Mutating a minibinder against an HTH MarR-type domain-containing protein

The target is an HTH marR-type domain-containing protein.

Target sequence: MANEKDQVLAELGKVIQGYQAAVDDSDRESARLLGVNETDLRCLELLLDAEELSPRELSRLLGLTTGSVTAMLDRLEKLDLLTRAPHPVDRRKSVVKVTPEGSRRCYELMAPLIEDGARELGAKYSAEQLELVMDFLRATTALQTRHTERLRALRGQ

Starting minibinder, the first reference: SISSYFRRAAEAFADGDEETFREILDELRDVNPVAHDFFKSLFEKHSPEFAGALSFFFFFRFR

Predicted starting complex, target first:
């Protein structure tokens, strides 16, 4: 009995690793299709949701130095994936936005997964099964968040 | 945020609240026409019973 649960937990661990690897692979391929690196892709995704962010906000969210953000923004602007404009509150600062073409390209890469997922998996699980999945994801997210805070504290020592 | 428009639109779509759904998409069109066109195309392809699945897989991909 205890041996059976241990076997299921081990298998679950392998399943999670497979999921994480699949996400990494699709991120890498999406970045290649856009002609950018994976950090650039993350920047575009943050901007897609937030509408606009300052270079300082991007530095914080991406964990990059100010110089690295400047280089990234220069590169992405040359690719016509984002633009810079004066900050609405402090005109001496700037805000960054994804271009309409950049947005369209990103959404085109996202659409097939969203559509396939809704079609293939939308009716696969009962509400009770999904509630169990939610409980698991909430618990593991809390574990991961707590670990992230621990790692940040170690860096600050 | 753009994802909050999707969540609100999906909720109205699921409820059959056509007026609220249209109002949310109209607001989005003024804010971000490209996102509006994309969200509209996703919802138009599906009946309201798929609203929950669309919402889940939107957030599954749109991190």
């Amino acid at each position: 009995m205890a041996n059976e649960k241990d076997q299921v937990l081990a298998e679950l661990g392998k399943v999670i690793q497979g999921y994480q690897a699949a996400v990494d692979d699709s991120d890498r391929e999406s970045a290649r299709l856009l002609g950018v690196n994976e950090t650039d892709l993350r920047c575009l995704e943050l901007l897609l949701d937030a509408e606009e962010l300052s270079p300082r906000e991007l530095s914080r969210l991406l964990g990059l130095t100010t110089g690295s953000v400047t280089a990234m923004l220069d590169r992405l602007e040359k690719l016509d994936l984002l633009t810079r404009a004066p900050h609405p509150v402090d005109r001496r600062k700037s805000v960054v936005k994804v271009t309409p073409e950049g947005s369209r390209r990103c959404y085109e890469l996202m659409a097939p997964l969203i559509e396939d997922g809704a079609r293939e998996l939308g009716a696969k699980y009962s509400a009770e099964q999904l509630e169990l999945v939610m409980d698991f994801l909430r618990a593991t997210t809390a574990l991961q968040t707590r670990h992230t805070e621990r790692l940040r504290a170690l860096r600050g020592q | 945020s753009i994802s909050s428009y999707f969540r609100r639109a999906a909720e109205a779509f699921a409820d059959g609240d056509e007026e609220t759904f249209r109002e949310i998409l109209d607001e989005l069109r003024d804010v971000n026409p490209v996102a509006h066109d994309f969200f509209k195309s996703l919802f138009e392809k599906h009946s309201p019973e798929f609203a929950g699945a669309l919402s889940f897989f939107f957030f599954f991909r749109f991190r």

All structures and binding effects here are computed predictions, and none is an experimental finding.

The first mutant is L54→V, in the binder's fourth helix, where the leucine rests against target A118. Incorporating it is predicted to reduce affinity. The valine only grazes target I114 and A118, so the shorter side chain probably lacks the reach to fill this spot.

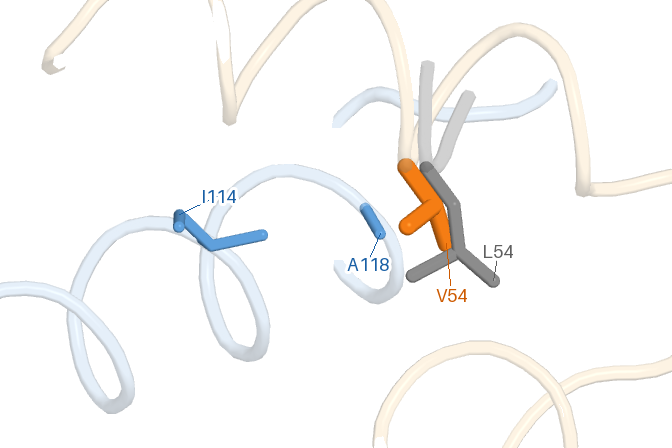
L54→V near target I114 and A118, with the old side chain gray, the new one orange and the target's residues blue. Throughout, dashed lines are the polar contacts of just the one model drawn; the text goes by what most predictions agree on, which may be fewer bonds.

F38→Y adds a hydroxyl to a ring in the binder's third helix that lies against target Y107, A111 and I114. With it, the design likely ranks below the reference as a binder. The tyrosine keeps Y107 and A111 but loses I114, and binder F62 comes away from target Y107. A polar tip may be hard to accommodate on this largely nonpolar surface.

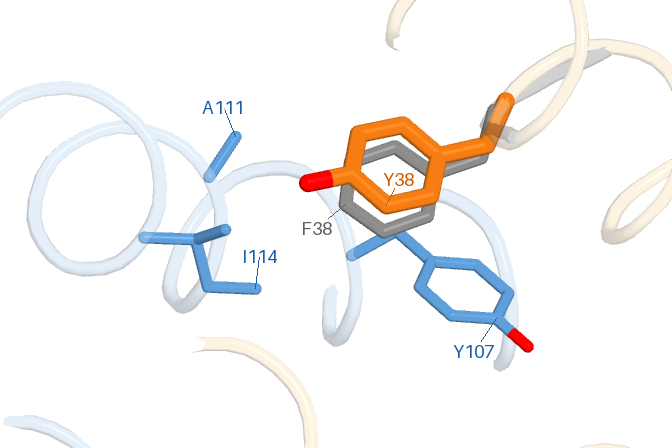
F38→Y with target Y107, A111 and I114.

F50→N replaces a ring in the binder's fourth helix that only brushes target A118. Modeling suggests that the binder gains affinity. The asparagine has no lasting contact with the target, but binder F58 now meets target I114. The benefit may be indirect, with removal of a little-used ring letting the helix settle. This mutant becomes the reference.

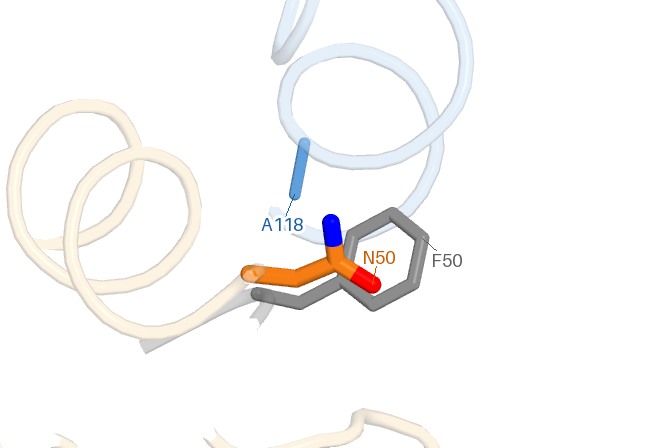
F50→N near target A118.

F58→Y alters the binder ring that now leans on target I114. The mutant's predicted association with the target is disfavored relative to the reference. The tyrosine hardly reaches I114, and binder I2 loses a backbone hydrogen bond to target D49. The hydroxyl plausibly makes the ring a poorer partner for an aliphatic side chain.

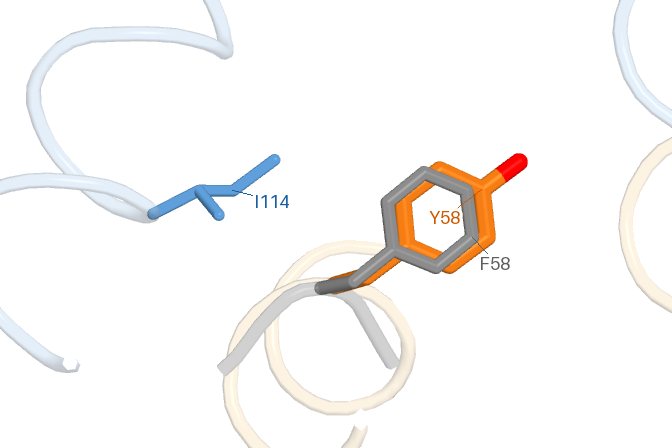
F58→Y beside target I114.

F57→W and F60→L come together in the binder's fourth helix. F57 contacts target I114, G117, A118 and L121, and F60 contacts target Y19 and L113. Incorporating the pair is expected to boost affinity. W57 gives up A118, adds L113 and hydrogen bonds to the backbone of G117, while L60 retains only a light touch on Y19. Glycine leaves room for a broad ring with an NH donor, which may explain the gain, though neither mutation is tested alone. Both are carried forward.

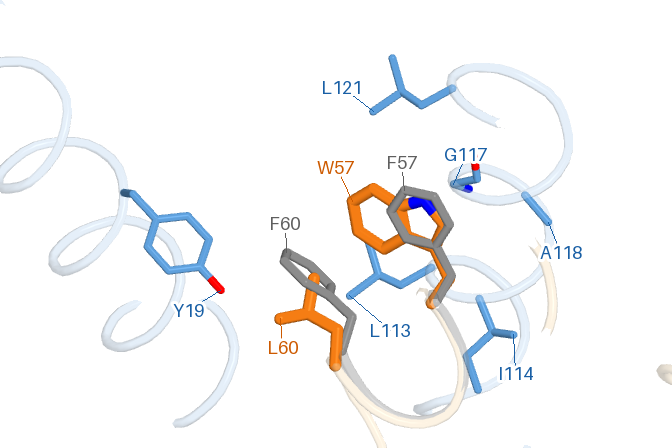
F57→W and F60→L with target Y19, L113, I114, G117, A118 and L121.

H46→F changes a residue in the loop before the binder's fourth helix, where the histidine touches target A118. With it, the design likely ranks above the reference as a binder. The phenylalanine spreads across target E115, A118 and R119. Its larger nonpolar face probably covers the alanine and the aliphatic stems of the charged neighbors more fully. The reference now includes F46.

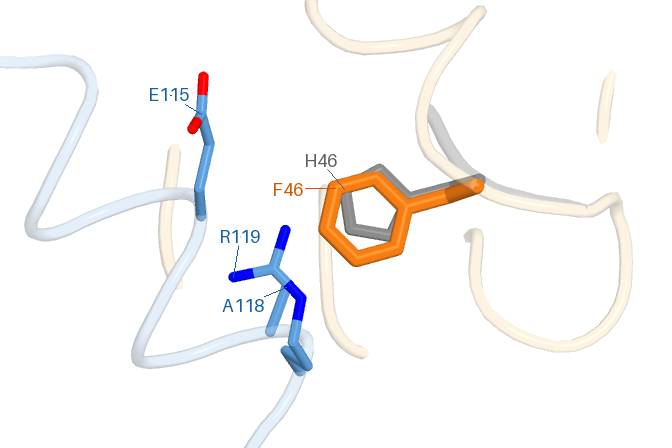
H46→F against target E115, A118 and R119.

S1→K puts a positive side chain at the binder's N-terminus, where the serine touches target D49. Modeling suggests that the binder retains about the same affinity. The lysine also touches D49 but forms no salt bridge, so it seems to add little. The reference keeps S1.

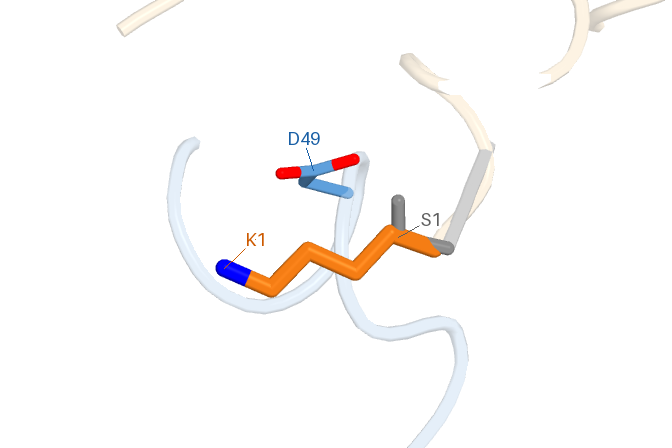
S1→K next to target D49.

V34→Y enlarges a residue in the binder's third helix that nestles among target P100, S103, R104 and Y107. The mutant's association is predicted to be less favorable than the reference's. The tyrosine holds only P100, and binder A35 and F62 both lose target Y107. The ring is probably too bulky for the space that valine fills.

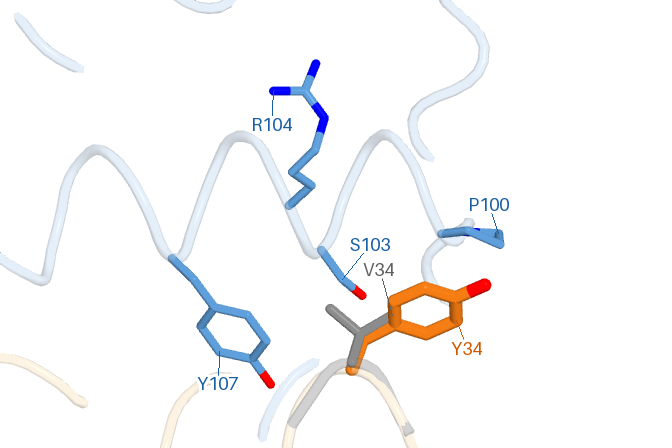
V34→Y with target P100, S103, R104 and Y107.

A35→D introduces a charge one position along, where the binder's alanine sits against target Y107. Incorporating it is predicted to reduce affinity sharply. The aspartate keeps that contact and adds a hydrogen bond to Y107. However, binder I2 shifts toward Y107, losing target E51 and a backbone hydrogen bond to target D49, and binder R61 leaves target L113. The new bond probably cannot repay the cost of crowding a carboxylate into this spot.

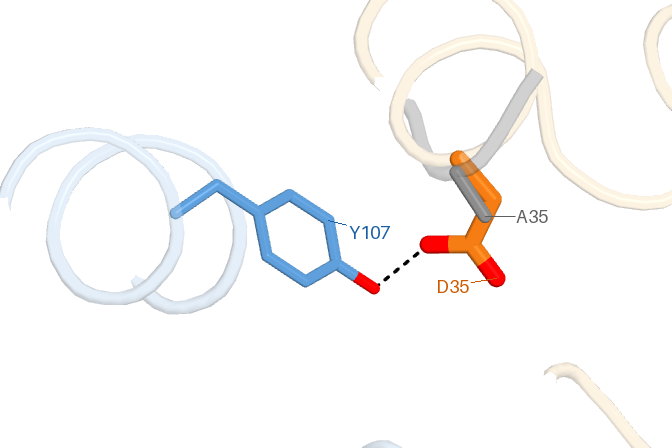
A35→D beside target Y107.

S1→R returns to the binder's terminal serine and its contact with target D49. With this mutation, the design likely ranks alongside the reference as a binder. The arginine does form a salt bridge to D49, but an ion pair at a chain end, probably mobile and exposed to water, may be worth little. S1 stays.

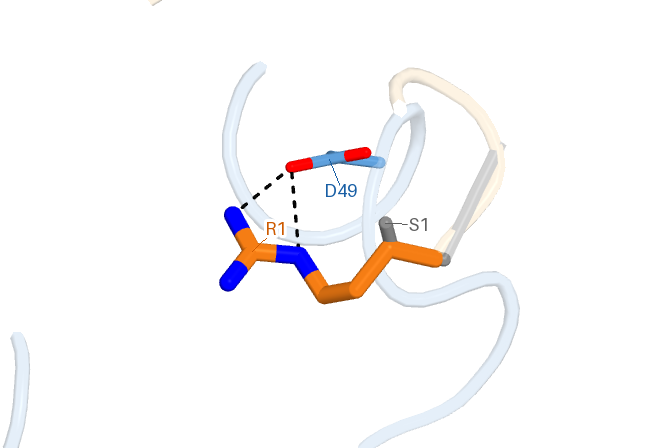
S1→R next to target D49.

V34→E and K45→D place acids in the binder's third helix. V34 contacts target P100, S103, R104 and Y107, and K45 forms a salt bridge with target E115. Modeling suggests that the binder loses affinity. E34 pairs with target R104 and D45 with target R119, but both E34 and binder A35 lose target Y107, and D45 sits near the like charge of E115. Lost packing, repulsion or both may outweigh the new salt bridges.

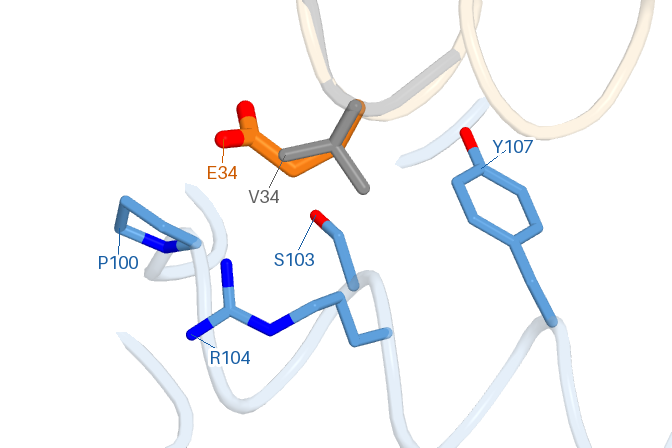
V34→E with target P100, S103, R104 and Y107.

The next mutant combines L54→I and W57→F. Binder L54 rests on target A118, while W57 covers target L113, I114, G117 and L121 and hydrogen bonds to the G117 backbone. The predicted association is strongly disfavored relative to the reference. F57 loses L113 and the hydrogen bond, and I54 only skims I114 and A118. Binder L42, A53 and R61 also lose contacts. The isoleucine resembles the earlier valine, suggesting that β-branching fits poorly here, but the two mutations cannot be separated.

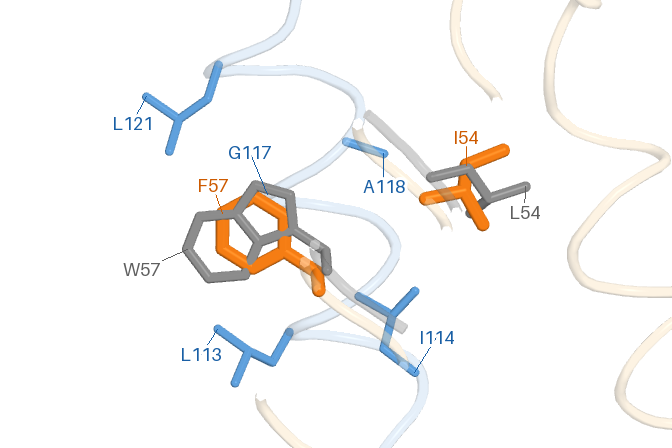
W57→F and L54→I with target L113, I114, G117, A118 and L121.

V31→M changes a residue in the binder's second helix that is scarcely in contact with target E51, and W57→T removes the ring spanning target L113, I114, G117 and L121. Incorporating both is predicted to leave affinity about unchanged. M31 now lies against E51. T57 keeps I114 and G117 and hydrogen bonds to the I114 backbone, while binder F56 picks up target L121 and binder F38 regains I114. These contacts may compensate for the missing ring, and a backbone hydrogen bond from position 57 may matter more than bulk. Neither mutation is kept.

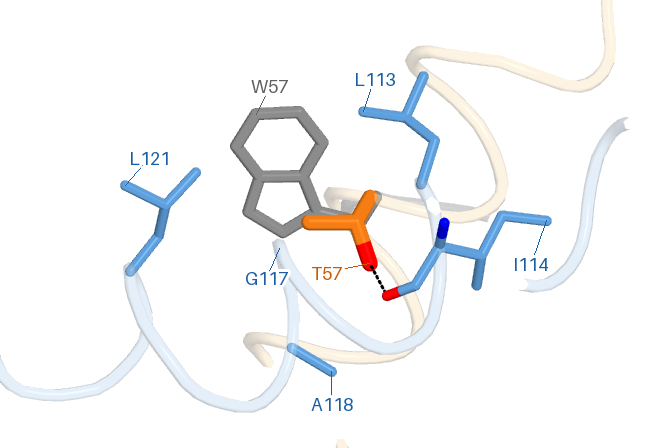
W57→T with target L113, I114, G117, A118 and L121.

F38→Y is tried again on the current reference, in which binder F38 contacts target Y107 and A111. With it, the design likely ranks below the reference as a binder. The tyrosine keeps both contacts, though binder R61 loses target L113. Since the other lost contacts differ between the two backgrounds, the hydroxyl itself may be unwelcome here.

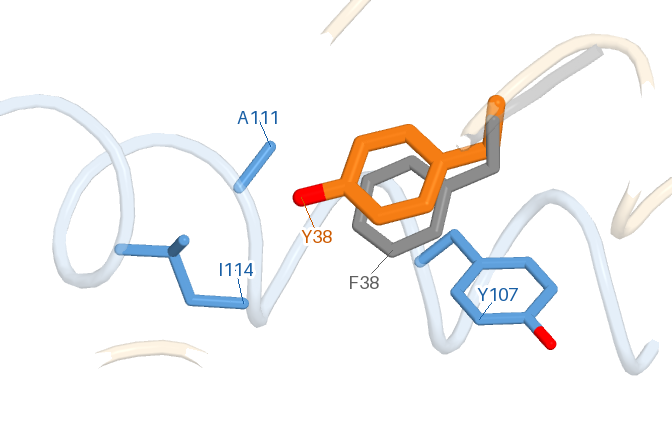
F38→Y in the current reference, with target Y107, A111 and I114.

L54→A trims the binder side chain that meets target A118 to a methyl group. Modeling suggests a large loss of affinity. The alanine makes only glancing contact with target I114 and A118. Binder N50 now touches A118, but binder F46 loses target E115 and R119, and binder R61 loses target L113. Together with the valine and isoleucine mutants, this suggests that leucine's shape both fills the site and supports its neighbors.

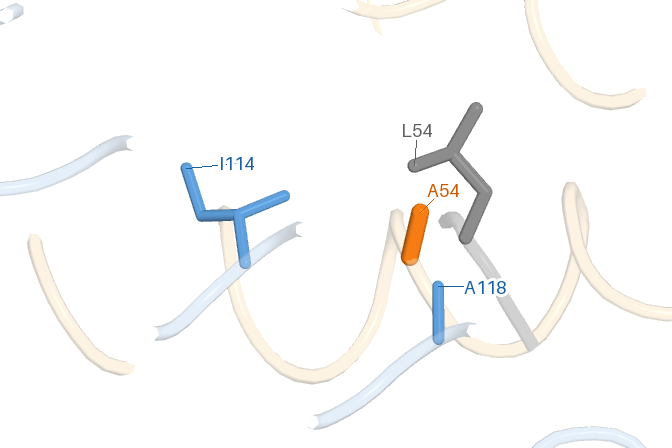
L54→A near target I114 and A118.

I2→M sits at the start of the binder's first helix. The isoleucine touches target D49 and E51, and its backbone hydrogen bonds to D49. The mutant's association is predicted to be disfavored relative to the reference. Methionine preserves all of these interactions, so the contacts do not explain the loss.

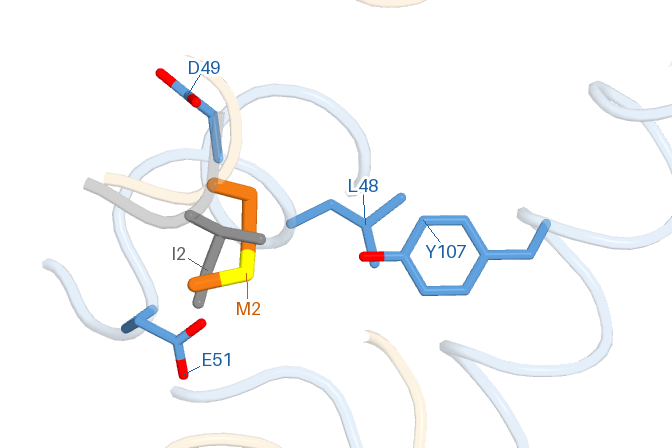
I2→M with target L48, D49, E51 and Y107.

I2→K and K45→Y alter both the binder's hold on target D49 and E51 and its salt bridge to target E115. Incorporating them is predicted to reduce affinity greatly. The mutant cannot be placed reliably on the target, so its contacts are unknown. Losing a nonpolar side chain at position 2, the positive charge at 45, or both could be responsible.

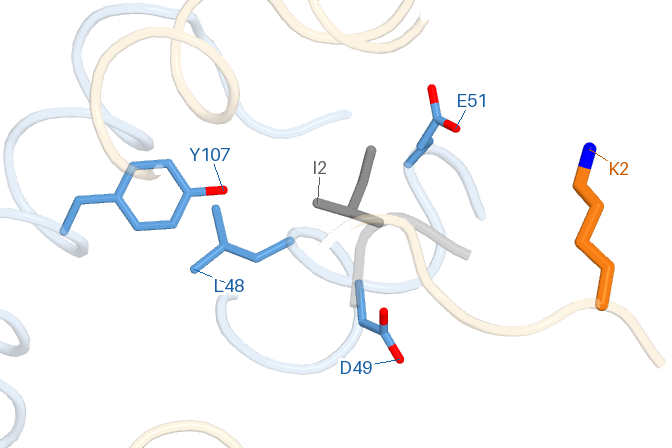
I2→K, with the mutant laid onto the earlier design's pose, near target L48, D49, E51 and Y107.

K45→R keeps the charge of the binder lysine that lies against target E115 and pairs with it. With this mutation, the design likely ranks below the reference as a binder. The arginine maintains both the contact and the salt bridge. The contacts offer no explanation, but charge alone does not seem to be enough.

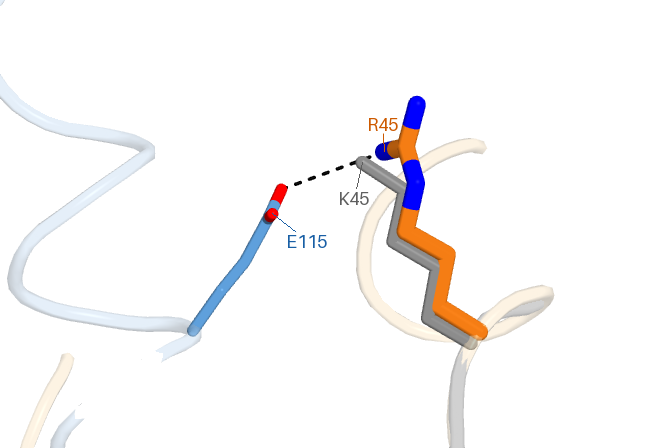
K45→R beside target E115.

F38→M and F46→M swap two binder rings for flexible chains. F38 contacts target Y107 and A111, and F46 covers target E115, A118 and R119. Modeling suggests that the binder loses much of its affinity. M38 keeps only Y107 and M46 only E115, and binder R61 comes off target L113 and I114. Methionine probably cannot cover these surfaces as a flat ring does, though each mutation's share is unknown.

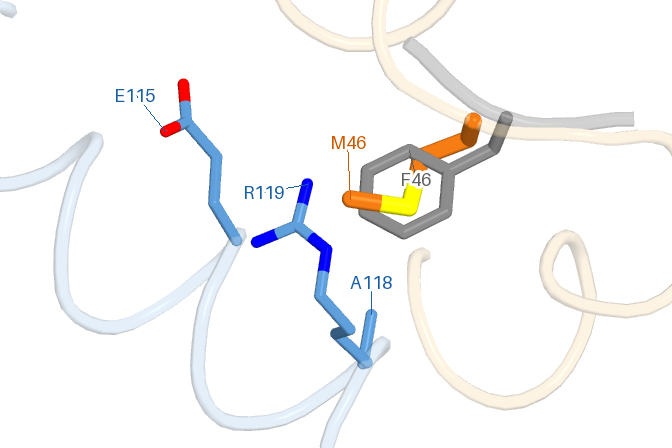
F46→M with target E115, A118 and R119.

The best design overall is the reference carrying H46→F, F50→N, F57→W and F60→L. It is predicted to bind far better than the starting design, and its interface is modeled with confidence.

Final sequence: SISSYFRRAAEAFADGDEETFREILDELRDVNPVAHDFFKSLFEKFSPENAGALSFWFFLRFR

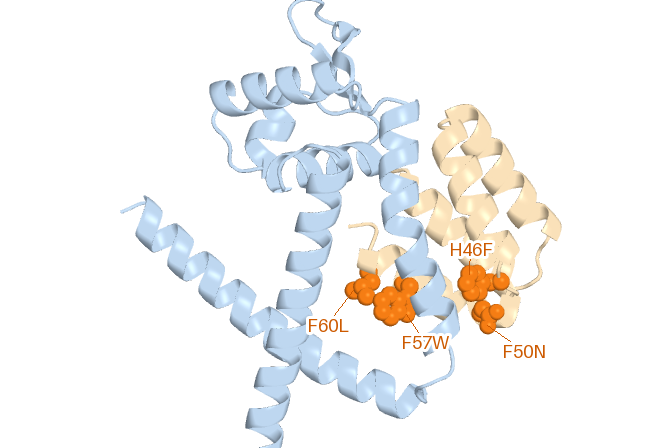
The whole final complex, with the target pale blue, the binder pale orange and the side chains that differ from the start as orange spheres.

The predictions favor a binder that lays well-fitted nonpolar side chains along the target's helical stretch from P100 to L121. Around target Y107 and A111, that means a compact valine at binder position 34, alanine at 35 and phenylalanine at 38. Farther along, it means phenylalanine at 46 over target E115, A118 and R119, leucine at 54 on A118, and phenylalanine at 58 on I114. Binder position 57 appears to suit a side chain that can hydrogen bond to the target backbone. Tryptophan does so in the best design, and threonine does so in a comparable mutant that also carries V31→M. Binder position 50 is better as asparagine than as phenylalanine, even without a direct contact.

At the target's acidic residues, the predictions favor keeping binder I2 by D49 and E51, and binder K45 opposite E115. The binder's tail, unchanged throughout, completes the interface: R61 pairs with target E45, R63 with target D27 and E45, and F62 lies against target L48, D49, Y107 and M110.

The predictions argue against bulk at binder position 34, an acid at 35, hydroxyls on the rings at 38 and 58, shorter or β-branched residues at 54, and replacing the rings at 38 and 46 together with methionine. A positive side chain at position 1 brings no expected gain, and new salt bridges or hydrogen bonds do not appear to make up for disturbed packing.